Nanobody recognition of a mixed helix-and-loop surface on acylphosphatase

The target was acylphosphatase from Bacillaceae, a small enzyme that hydrolyses acyl phosphates, and the binder was a nanobody. The site posed a problem of mixed chemistry. Two helices and a proline-containing loop offered aromatic and aliphatic surface, but acidic side chains and a lysine lay close by. A binder therefore had to bury greasy groups without leaving charged or polar ones poorly matched. The structures and outcomes reported here are all computational predictions, not experimental measurements: every improvement, deterioration or absence of change was computed.

Both chains were numbered sequentially from their first residue, so the nanobody numbers do not follow an antibody scheme.

Target sequence: MECWLMKVYGRVQGVGFRYFTQTEALTLNINGWAKNEDDGTVTVYAIGTASSLEAFLTKVETGPPFAKVKKVTVNKQEEWTNPSTFQIR

Starting nanobody sequence: EVQLVESGGGLVQAGESLRLSCAASGSNLSDAQRGWYRQPPGKQREGVAAIISGNLQFYAESVKGRFAISKANAKNTVYLQMNSLRPEDTAVYYCKVKIGKTEYWGQGTQVTVSS

This is the structural model for those sequences.
């Protein structure tokens, strides 16, 4: 189990991004949350197996149909708390 | 390669309905994002409705509650049901399929809504 903190850049707010991310996370058994940031980015906090997180990153890089994802950064966390689900914040 | 054939456009009066169809020929579309975009006169092309795997649907705010996207997998076809049409919905409507990074577009079908 690993924890990845992702920051998603581009036209990624107001396009159903967090909803898309929550749905993909549930399919892949990823816990965590997604949050719109004041700077226009989306932060995605994700906990799962390494293979599930790699599949999840591919989905986040694609984004929902009306998003335009320019870049995703990933920072692996050394300490984390595992929430029981995937929340939209 | 994917080829897209749109149909169902036309001239209607405000308040009426139309149903657009987009038949796709090609390989496996199970991971495809499929949807509809429109280009109003003198404006940039904008997203209208889309459907992805797991039947997750996305709508532009201006069409929520009036338009409904659906698919028939056996026919490799995506539909856009457009109810309560308004003059502002006048545009060329394009079908789009995205597989990975590759985008495929139809030729477009004109929808004109008179008042």
């Amino acid at each position: 189990m690993e924890c990845w903190l992702m920051k998603v850049y581009g036209r990624v707010q107001g396009v159903g991004f967090r909803y898309f991310t929550q749905t993909e996370a549930l399919t892949l058994n990823i816990n965590g949350w997604a949050k719109n940031e004041d700077d226009g980015t989306v932060t995605v906090y994700a906990i799962g197996t390494a293979s599930s997180l790699e599949a999840f990153l591919t989905k986040v890089e694609t984004g929902p149909p009306f998003a335009k994802v320019k870049k995703v950064t990933v920072n692996k966390q050394e300490e984390w708390t595992n929430p029981s689900t995937f929340q939209i914040r | 390669e994917v080829q897209l054939v749109e149909s169902g456009g036309g001239l209607v009066q405000a308040g009426e309905s139309l149903r657009l169809s987009c038949a796709a020929s090609g390989s496996n579309l199970s991971d495809a994002q499929r949807g509809w975009y429109r280009q109003p006169p003198g404006k940039q092309r904008e997203g209208v409705a889309a459907i992805i795997s797991g039947n997750l649907q996305f709508y532009a705010e201006s069409v929520k509650g009036r338009f409904a996207i659906s698919k028939a997998n056996a026919k490799n076809t995506v539909y856009l049901q457009m109810n309560s049409l308004r003059p502002e919905d006048t545009a060329v409507y394009y079908c789009k399929v995205k597989i990975g990074k590759t985008e495929y577009w139809g030729q477009g079908t004109q929808v004109t809504v008179s008042s």

In the starting model, binder residues Q33 and Y37 hydrogen-bonded to the backbone of target G63 and P65, respectively; Q33 also packed on P65 and Y37 on F66. From CDR2, A50 lay against target P65 and F66, I52 against F20 and P65, and L56 against Y19, F20 and T23. Binder F58 had the widest contact, touching G16, F20, P64, P65 and F66. This design was the first baseline.

1. The first candidate carried the CDR2 replacements F58I and Y59T. The modelled interface deteriorated markedly, and the baseline stood. F58 had packed across target G16, F20 and the P64–F66 loop, while Y59 only grazed F66. With both changed, the model no longer settled on a reliable placement. Loss of the aromatic ring at 58 probably contributed, though the pair was not separated.

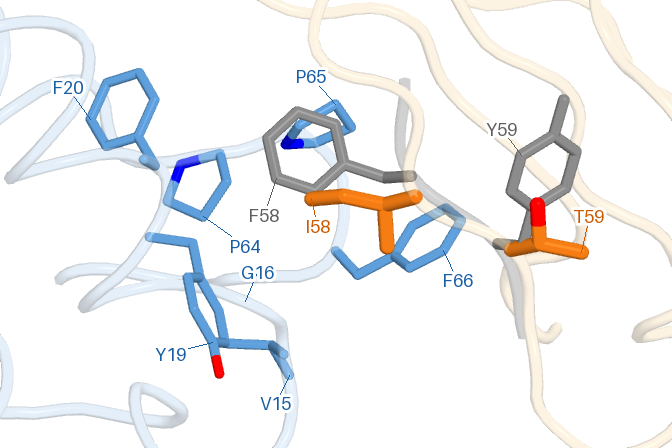
Binder replacements F58I and Y59T near target residues V15, G16, Y19, F20, P64, P65 and F66, with the old side chains in gray, the new ones in orange and the target in blue. The close-ups each come from a single predicted structure, whose polar contacts are dashed; the text counts only contacts that most of the models share.

2. The next candidate combined S53G with F58V, both in CDR2. Again the modelled interface deteriorated markedly, so neither replacement was kept. S53 had made only slight contact with target E24, whereas F58 had covered the loop and helix surface described above. No dependable binding arrangement emerged. Valine is smaller than phenylalanine and has no ring, which may have left that surface poorly filled.

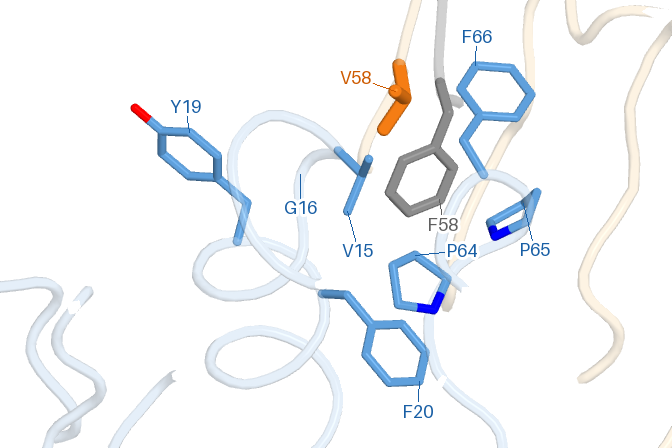
Binder replacement F58V beside target residues V15, G16, Y19, F20, P64, P65 and F66.

3. N55S in CDR2 was then paired with G100Y in CDR3. The modelled interface improved, and both replacements entered the baseline. Position 55 had no lasting target contact before or after. G100 had had none either, but Y100 packed on target T58 and hydrogen-bonded to E61. Elsewhere, binder K98 gained a hydrogen bond to the backbone of T62, and E103 a salt bridge with K68. Tyrosine plausibly helped by offering both a ring and a hydroxyl.

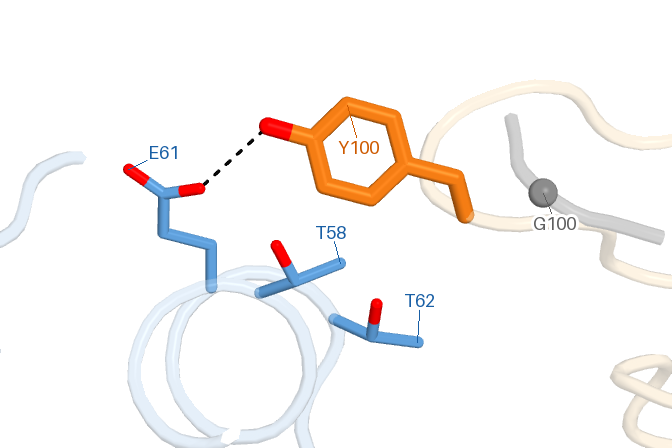
Binder replacement G100Y beside target residues T58, E61 and T62.

4. Against this new baseline, S53T was tested together with Y100L. The modelled interface deteriorated, and the baseline was retained. S53, which now hydrogen-bonded to target E24, lost that contact as threonine. L100 made only marginal contact with T58 and T62, and the E103–K68 salt bridge disappeared. Leucine cannot replace the polar part of tyrosine, a likely but not isolated cause.

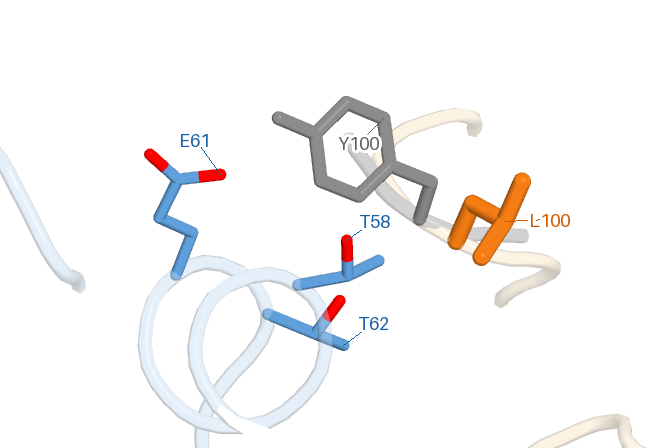
Binder replacement Y100L beside target residues T58, E61 and T62.

5. F58I returned, this time with Y100I. The modelled interface deteriorated markedly, leaving the baseline unchanged. The replacements removed two aromatic side chains at once: F58 from the G16, F20 and P64–F66 surface, and Y100 from T58 and E61. The model gave no trustworthy position for either isoleucine. Branched aliphatic groups seemed a poor substitute for the two rings, but their separate costs could not be assigned.

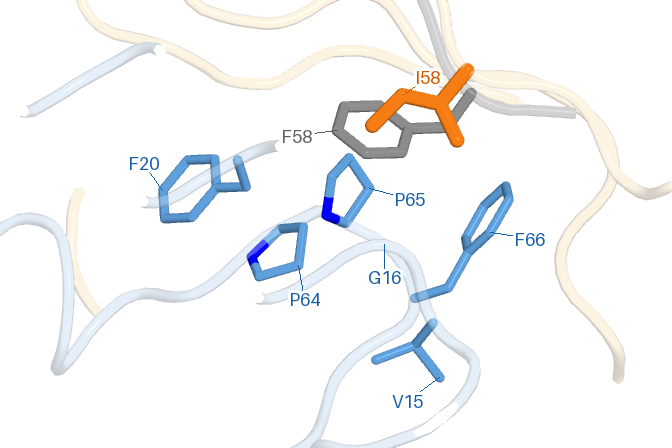
Binder replacement F58I beside target residues V15, G16, F20, P64, P65 and F66.

6. This candidate joined F58Y to Y100K. The modelled interface deteriorated markedly, and the baseline stayed in place. Y58 still packed on target G16, P64, P65 and F66 but lost F20. K100 kept only a light touch on T62, giving up T58 and the hydrogen bond to E61. The added hydroxyl at 58 may have suited this largely nonpolar surface badly, although the change at 100 could equally have mattered.

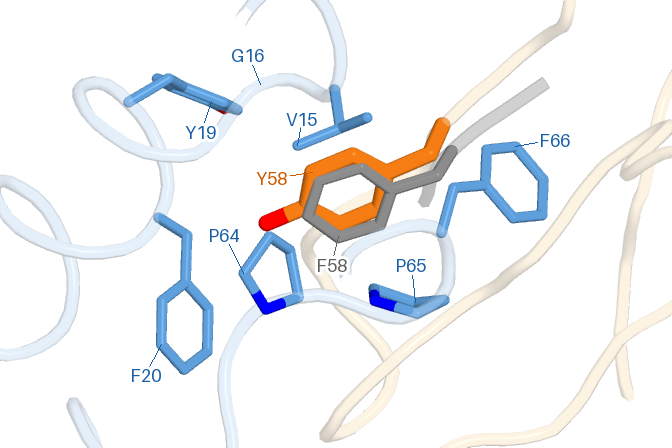
Binder replacement F58Y beside target residues V15, G16, Y19, F20, P64, P65 and F66.

7. Two CDR3 replacements, K96Y and Y100F, came next. The modelled interface deteriorated, so the baseline was not updated. K96 had sat near target K68, a like charge; Y96 instead brushed P65. F100 kept the packing on T58 but lost the hydrogen bond to E61, while binder K101 gained packing on E61. The missing hydroxyl at 100 is a reasonable explanation, though the change at 96 was not tested apart from it.

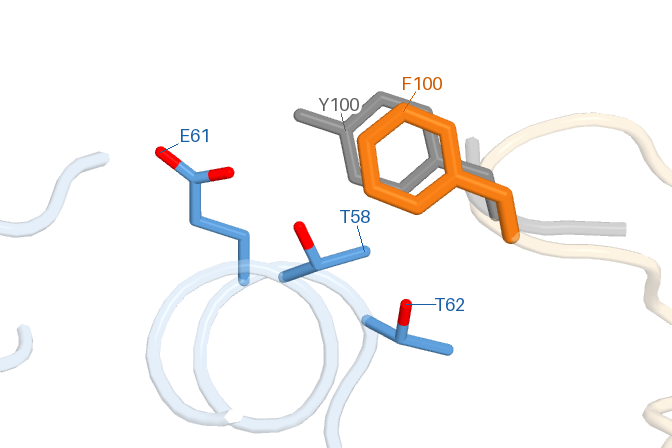
Binder replacement Y100F beside target residues T58, E61 and T62.

8. K98R was combined with Y100L, both in CDR3. The modelled interface deteriorated, and the baseline remained. R98 extended the hydrogen bonding of K98 from the backbone of target T62 to that of G63 and P64 as well. L100, however, barely met T58 and T62, and the salt bridge between binder E103 and target K68 was lost. The extra arginine bonds apparently did not offset these losses.

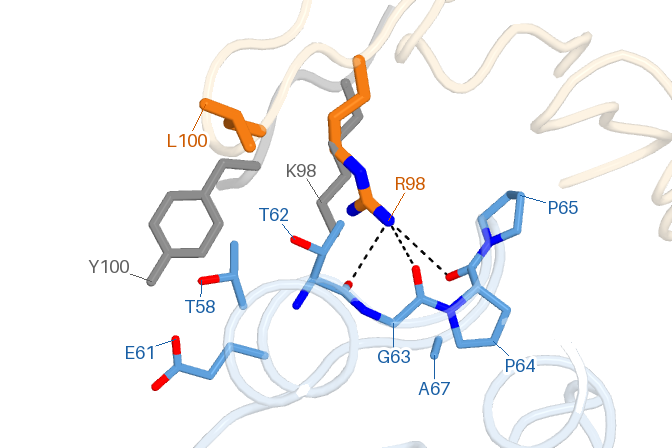
Binder replacements K98R and Y100L beside target residues T58, E61, T62, G63, P64, P65 and A67.

9. In CDR2, I52V was introduced with Q57I. The modelled interface improved, and both replacements joined the baseline. V52 preserved the packing of I52 on target F20 and P65, while position 57 had no stable target contact in either form. Binder L56 gained packing on F20. The slightly smaller valine may have allowed this, but the contacts do not show how the benefit was shared.

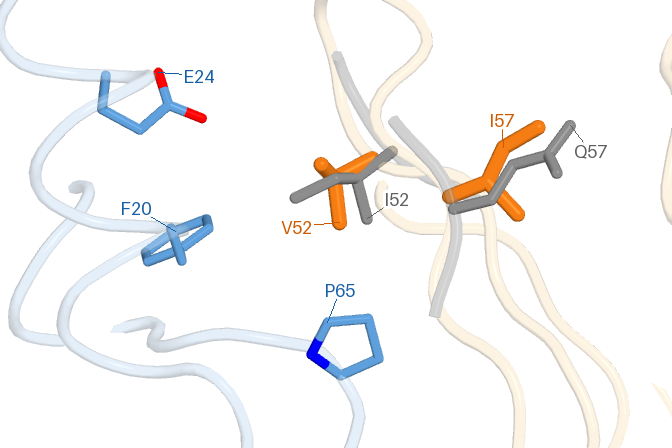
Binder replacements I52V and Q57I beside target residues F20, E24 and P65.

10. Y59D and Y100W formed the next candidate. The modelled interface deteriorated markedly, and the baseline was kept. Position 59 grazed target F66 both before and after. By this stage Y100 packed on T58 and E61 and hydrogen-bonded to E61; W100 retained only the T58 packing. A larger ring without tyrosine's hydroxyl seemed unable to do the same job, though the new charge at 59 may also have been costly.

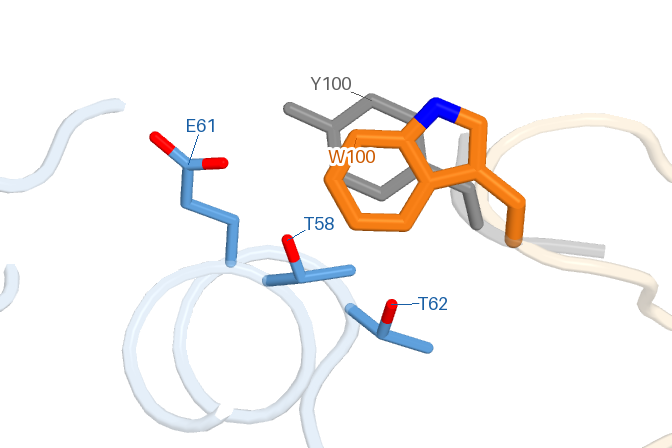
Binder replacement Y100W beside target residues T58, E61 and T62.

11. L56F was then tried alongside Y100F. The modelled interface deteriorated markedly, and neither replacement was adopted. L56 had packed on target Y19, F20 and T23, but F56 held only T23. F100 stayed on T58 and lost both contacts with E61. The bulkier ring at 56 probably fitted less well than leucine, and the missing hydroxyl at 100 may have added to the loss.

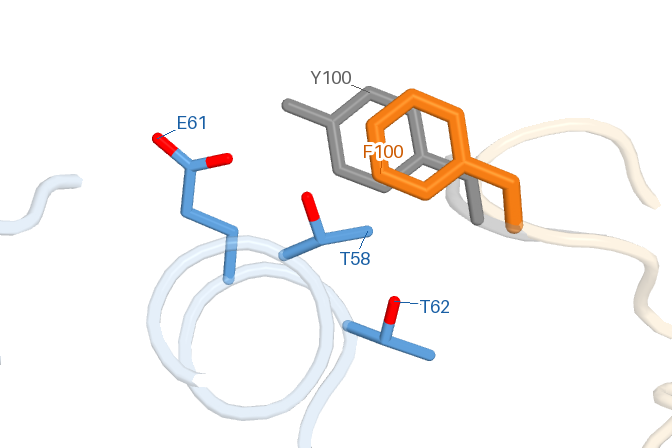
Binder replacement Y100F beside target residues T58, E61 and T62.

12. This candidate paired V52G with Y100D. The modelled interface deteriorated markedly, so the baseline held. G52 retained only a faint contact with target P65, having lost F20, and L56 also lost its packing on F20. D100 merely brushed T62. Glycine has no side chain to fill the space, and an acid near target E61 would be expected to meet like charge; both may have contributed.

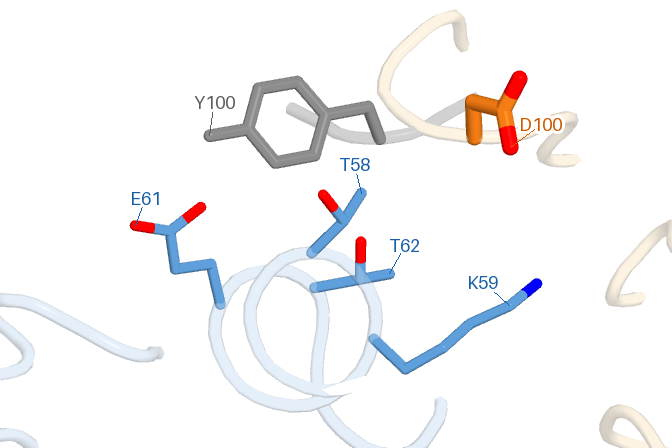
Binder replacement Y100D beside target residues T58, K59, E61 and T62.

13. K98R appeared again, now with Y100N. The modelled interface deteriorated markedly, and the baseline was unchanged. R98 packed on target T62 and hydrogen-bonded to the backbone of T62, G63 and P64, more than K98 had achieved. N100 barely reached T58 and T62. Asparagine is polar but lacks a ring, so the loss of tyrosine's packing probably outweighed the added arginine contacts.

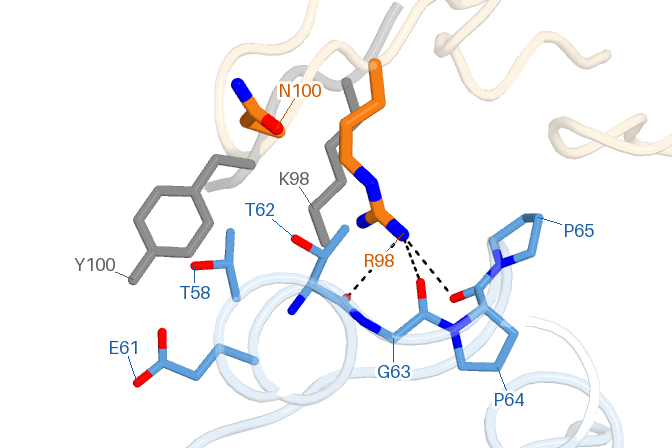
Binder replacements K98R and Y100N beside target residues T58, E61, T62, G63, P64 and P65.

14. A50N and Y59R were introduced together in CDR2. The modelled interface deteriorated markedly, and the baseline survived. A50 had packed on target P65 and F66, whereas N50 kept only P65. Residue 59 touched F66 lightly in both forms. A polar amide against this nonpolar surface was a plausible penalty, but the role of the new arginine was not resolved.

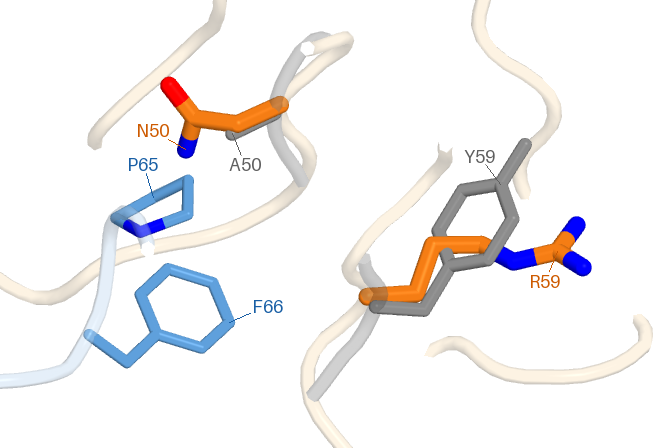
Binder replacements A50N and Y59R beside target residues P65 and F66.

15. A50L was combined with V52F. The modelled interface deteriorated markedly, and both replacements were set aside. Previously A50 had packed on target P65 and F66, and V52 on F20 and P65. With two larger side chains in their place, the predicted arrangement became unreliable. Crowding is the simplest inference, although either residue could have been responsible.

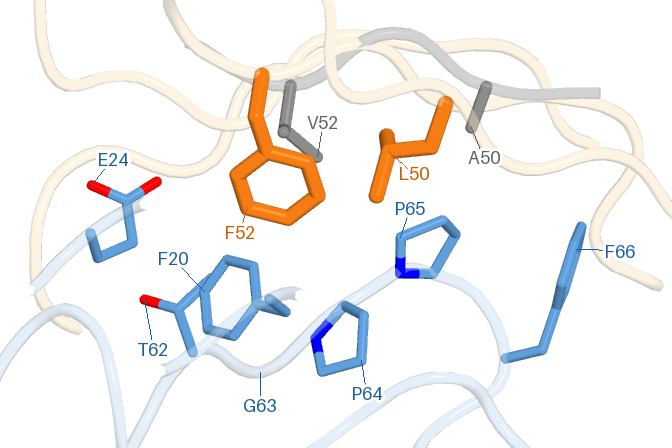
Binder replacements V52F and A50L beside target residues F20, E24, T62, G63, P64, P65 and F66.

16. A50G was tested with G54E. The modelled interface improved, and both replacements were carried into the baseline. The contacts did not explain why: G50 only skimmed target P65 and F66, binder F58 lost its packing on F66, and position 54 had no steady contact before or after.

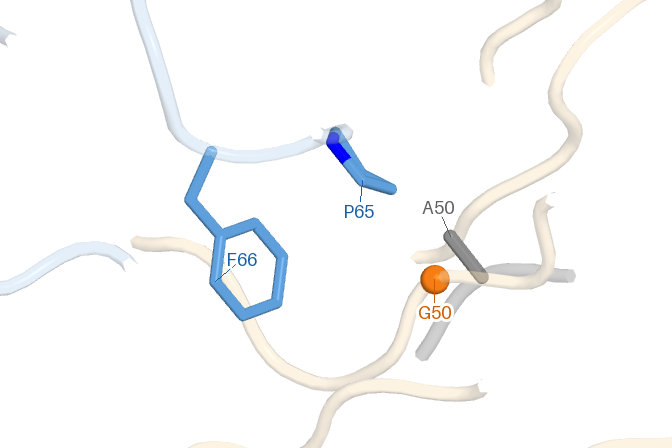
Binder replacement A50G beside target residues P65 and F66.

17. F58I was next joined to Y59R. The modelled interface deteriorated markedly, and the baseline was retained. F58 now packed on target G16, Y19, F20, P64 and P65; I58 kept Y19 and met F66, but lost the rest. R59 gave up the light contact of Y59 with F66. Binder K98 gained a hydrogen bond to the backbone of P64, evidently too little to compensate for the other changes, among which the lost aromatic ring was probably important.

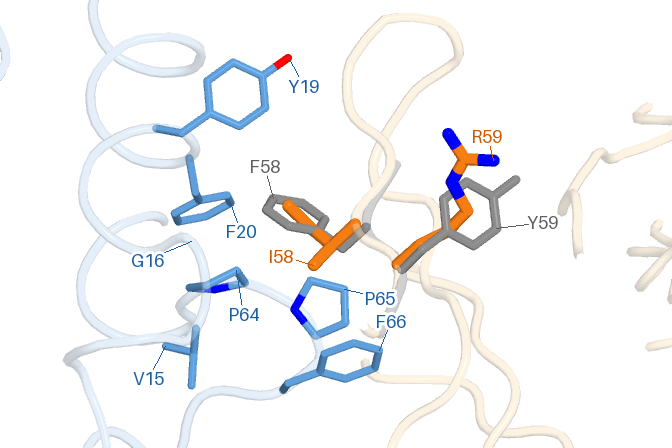
Binder replacements F58I and Y59R beside target residues V15, G16, Y19, F20, P64, P65 and F66.

18. F58W was accompanied by K98M. The modelled interface deteriorated markedly, and the baseline did not change. F58 had filled the surface around target F20 and P65, and K98 had packed on T62 and hydrogen-bonded to its backbone. Neither new side chain was placed with confidence. Tryptophan may have been too large, while methionine could not supply lysine's hydrogen bond.

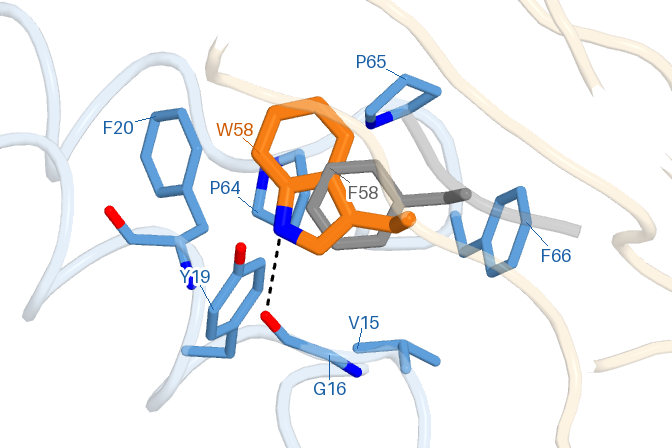
Binder replacement F58W beside target residues V15, G16, Y19, F20, P64, P65 and F66.

19. N28D in CDR1 was combined with Y100L. The modelled interface deteriorated, and the baseline stood. Position 28 had no steady target contact in either form. L100 formed a hydrogen bond to target T62 through its own backbone, but the side-chain contacts of Y100 with T58 and E61 were gone. K98 gained a bond to the backbone of P64. Losing tyrosine's combined packing and polarity again offers the likeliest reason.

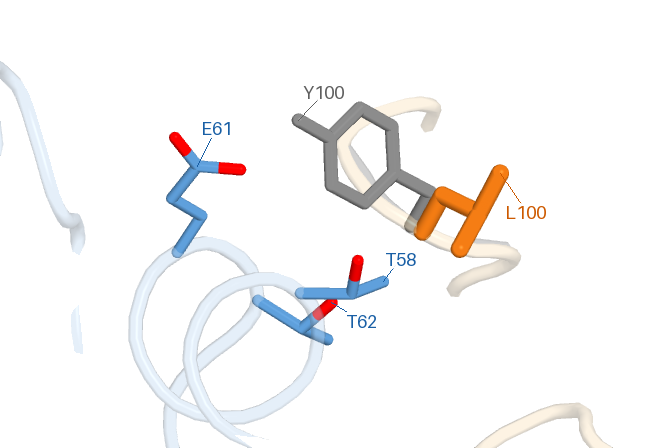
Binder replacement Y100L beside target residues T58, E61 and T62.

The overall best was the baseline set by candidate 16, carrying N55S, G100Y, I52V, Q57I, A50G and G54E. Its modelled interface improved markedly over the starting design and was predicted with confidence.

Final nanobody sequence: EVQLVESGGGLVQAGESLRLSCAASGSNLSDAQRGWYRQPPGKQREGVAGIVSESLIFYAESVKGRFAISKANAKNTVYLQMNSLRPEDTAVYYCKVKIYKTEYWGQGTQVTVSS

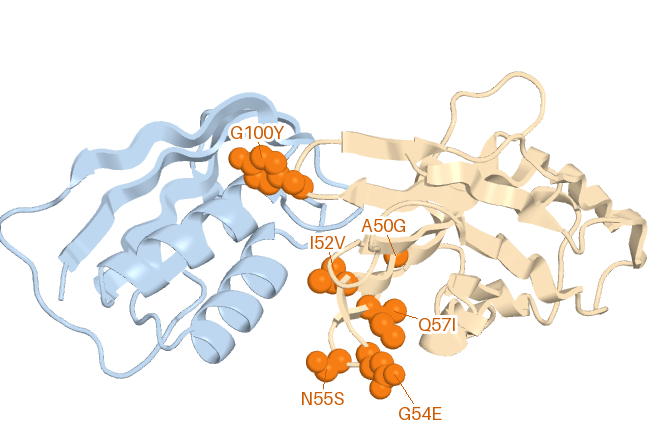
The whole final complex, with the target in pale blue, the binder in pale orange and the side chains that differ from the start as orange spheres.

Taken together, the predictions favored a binder that set phenylalanine at position 58 against target G16, Y19, F20, P64 and P65. Isoleucine, valine, tyrosine and tryptophan there all accompanied marked deterioration, though always with a second replacement. At position 100, the predictions favored tyrosine, which packed on T58 and E61 and hydrogen-bonded to E61. Phenylalanine and tryptophan kept only the T58 packing, and aliphatic, charged or smaller polar substitutes also fared worse, again in pairs.

Around F20 and P65, a modest aliphatic side chain at 52 was favored: valine served well, whereas glycine and phenylalanine appeared in losing pairs. Leucine at 56 suited Y19, F20 and T23 better than phenylalanine appeared to. Position 50 seemed to want very little bulk, since glycine was accepted while asparagine and leucine were not, but its partner G54E leaves the credit uncertain. Tyrosine at 59 was perhaps best left alone, despite its slight contact, since every change there came in a losing pair. Lysine at 98 provided a useful bond to the T62 backbone; arginine made more such bonds, but never in a candidate that improved.

The advice these predictions favor is to match the size of aromatic and aliphatic side chains closely to the surface, pair the ring at 100 with a hydroxyl for E61, and avoid an acid there. The number of contacts alone was an unreliable guide, and whether the final design truly binds remains unknown.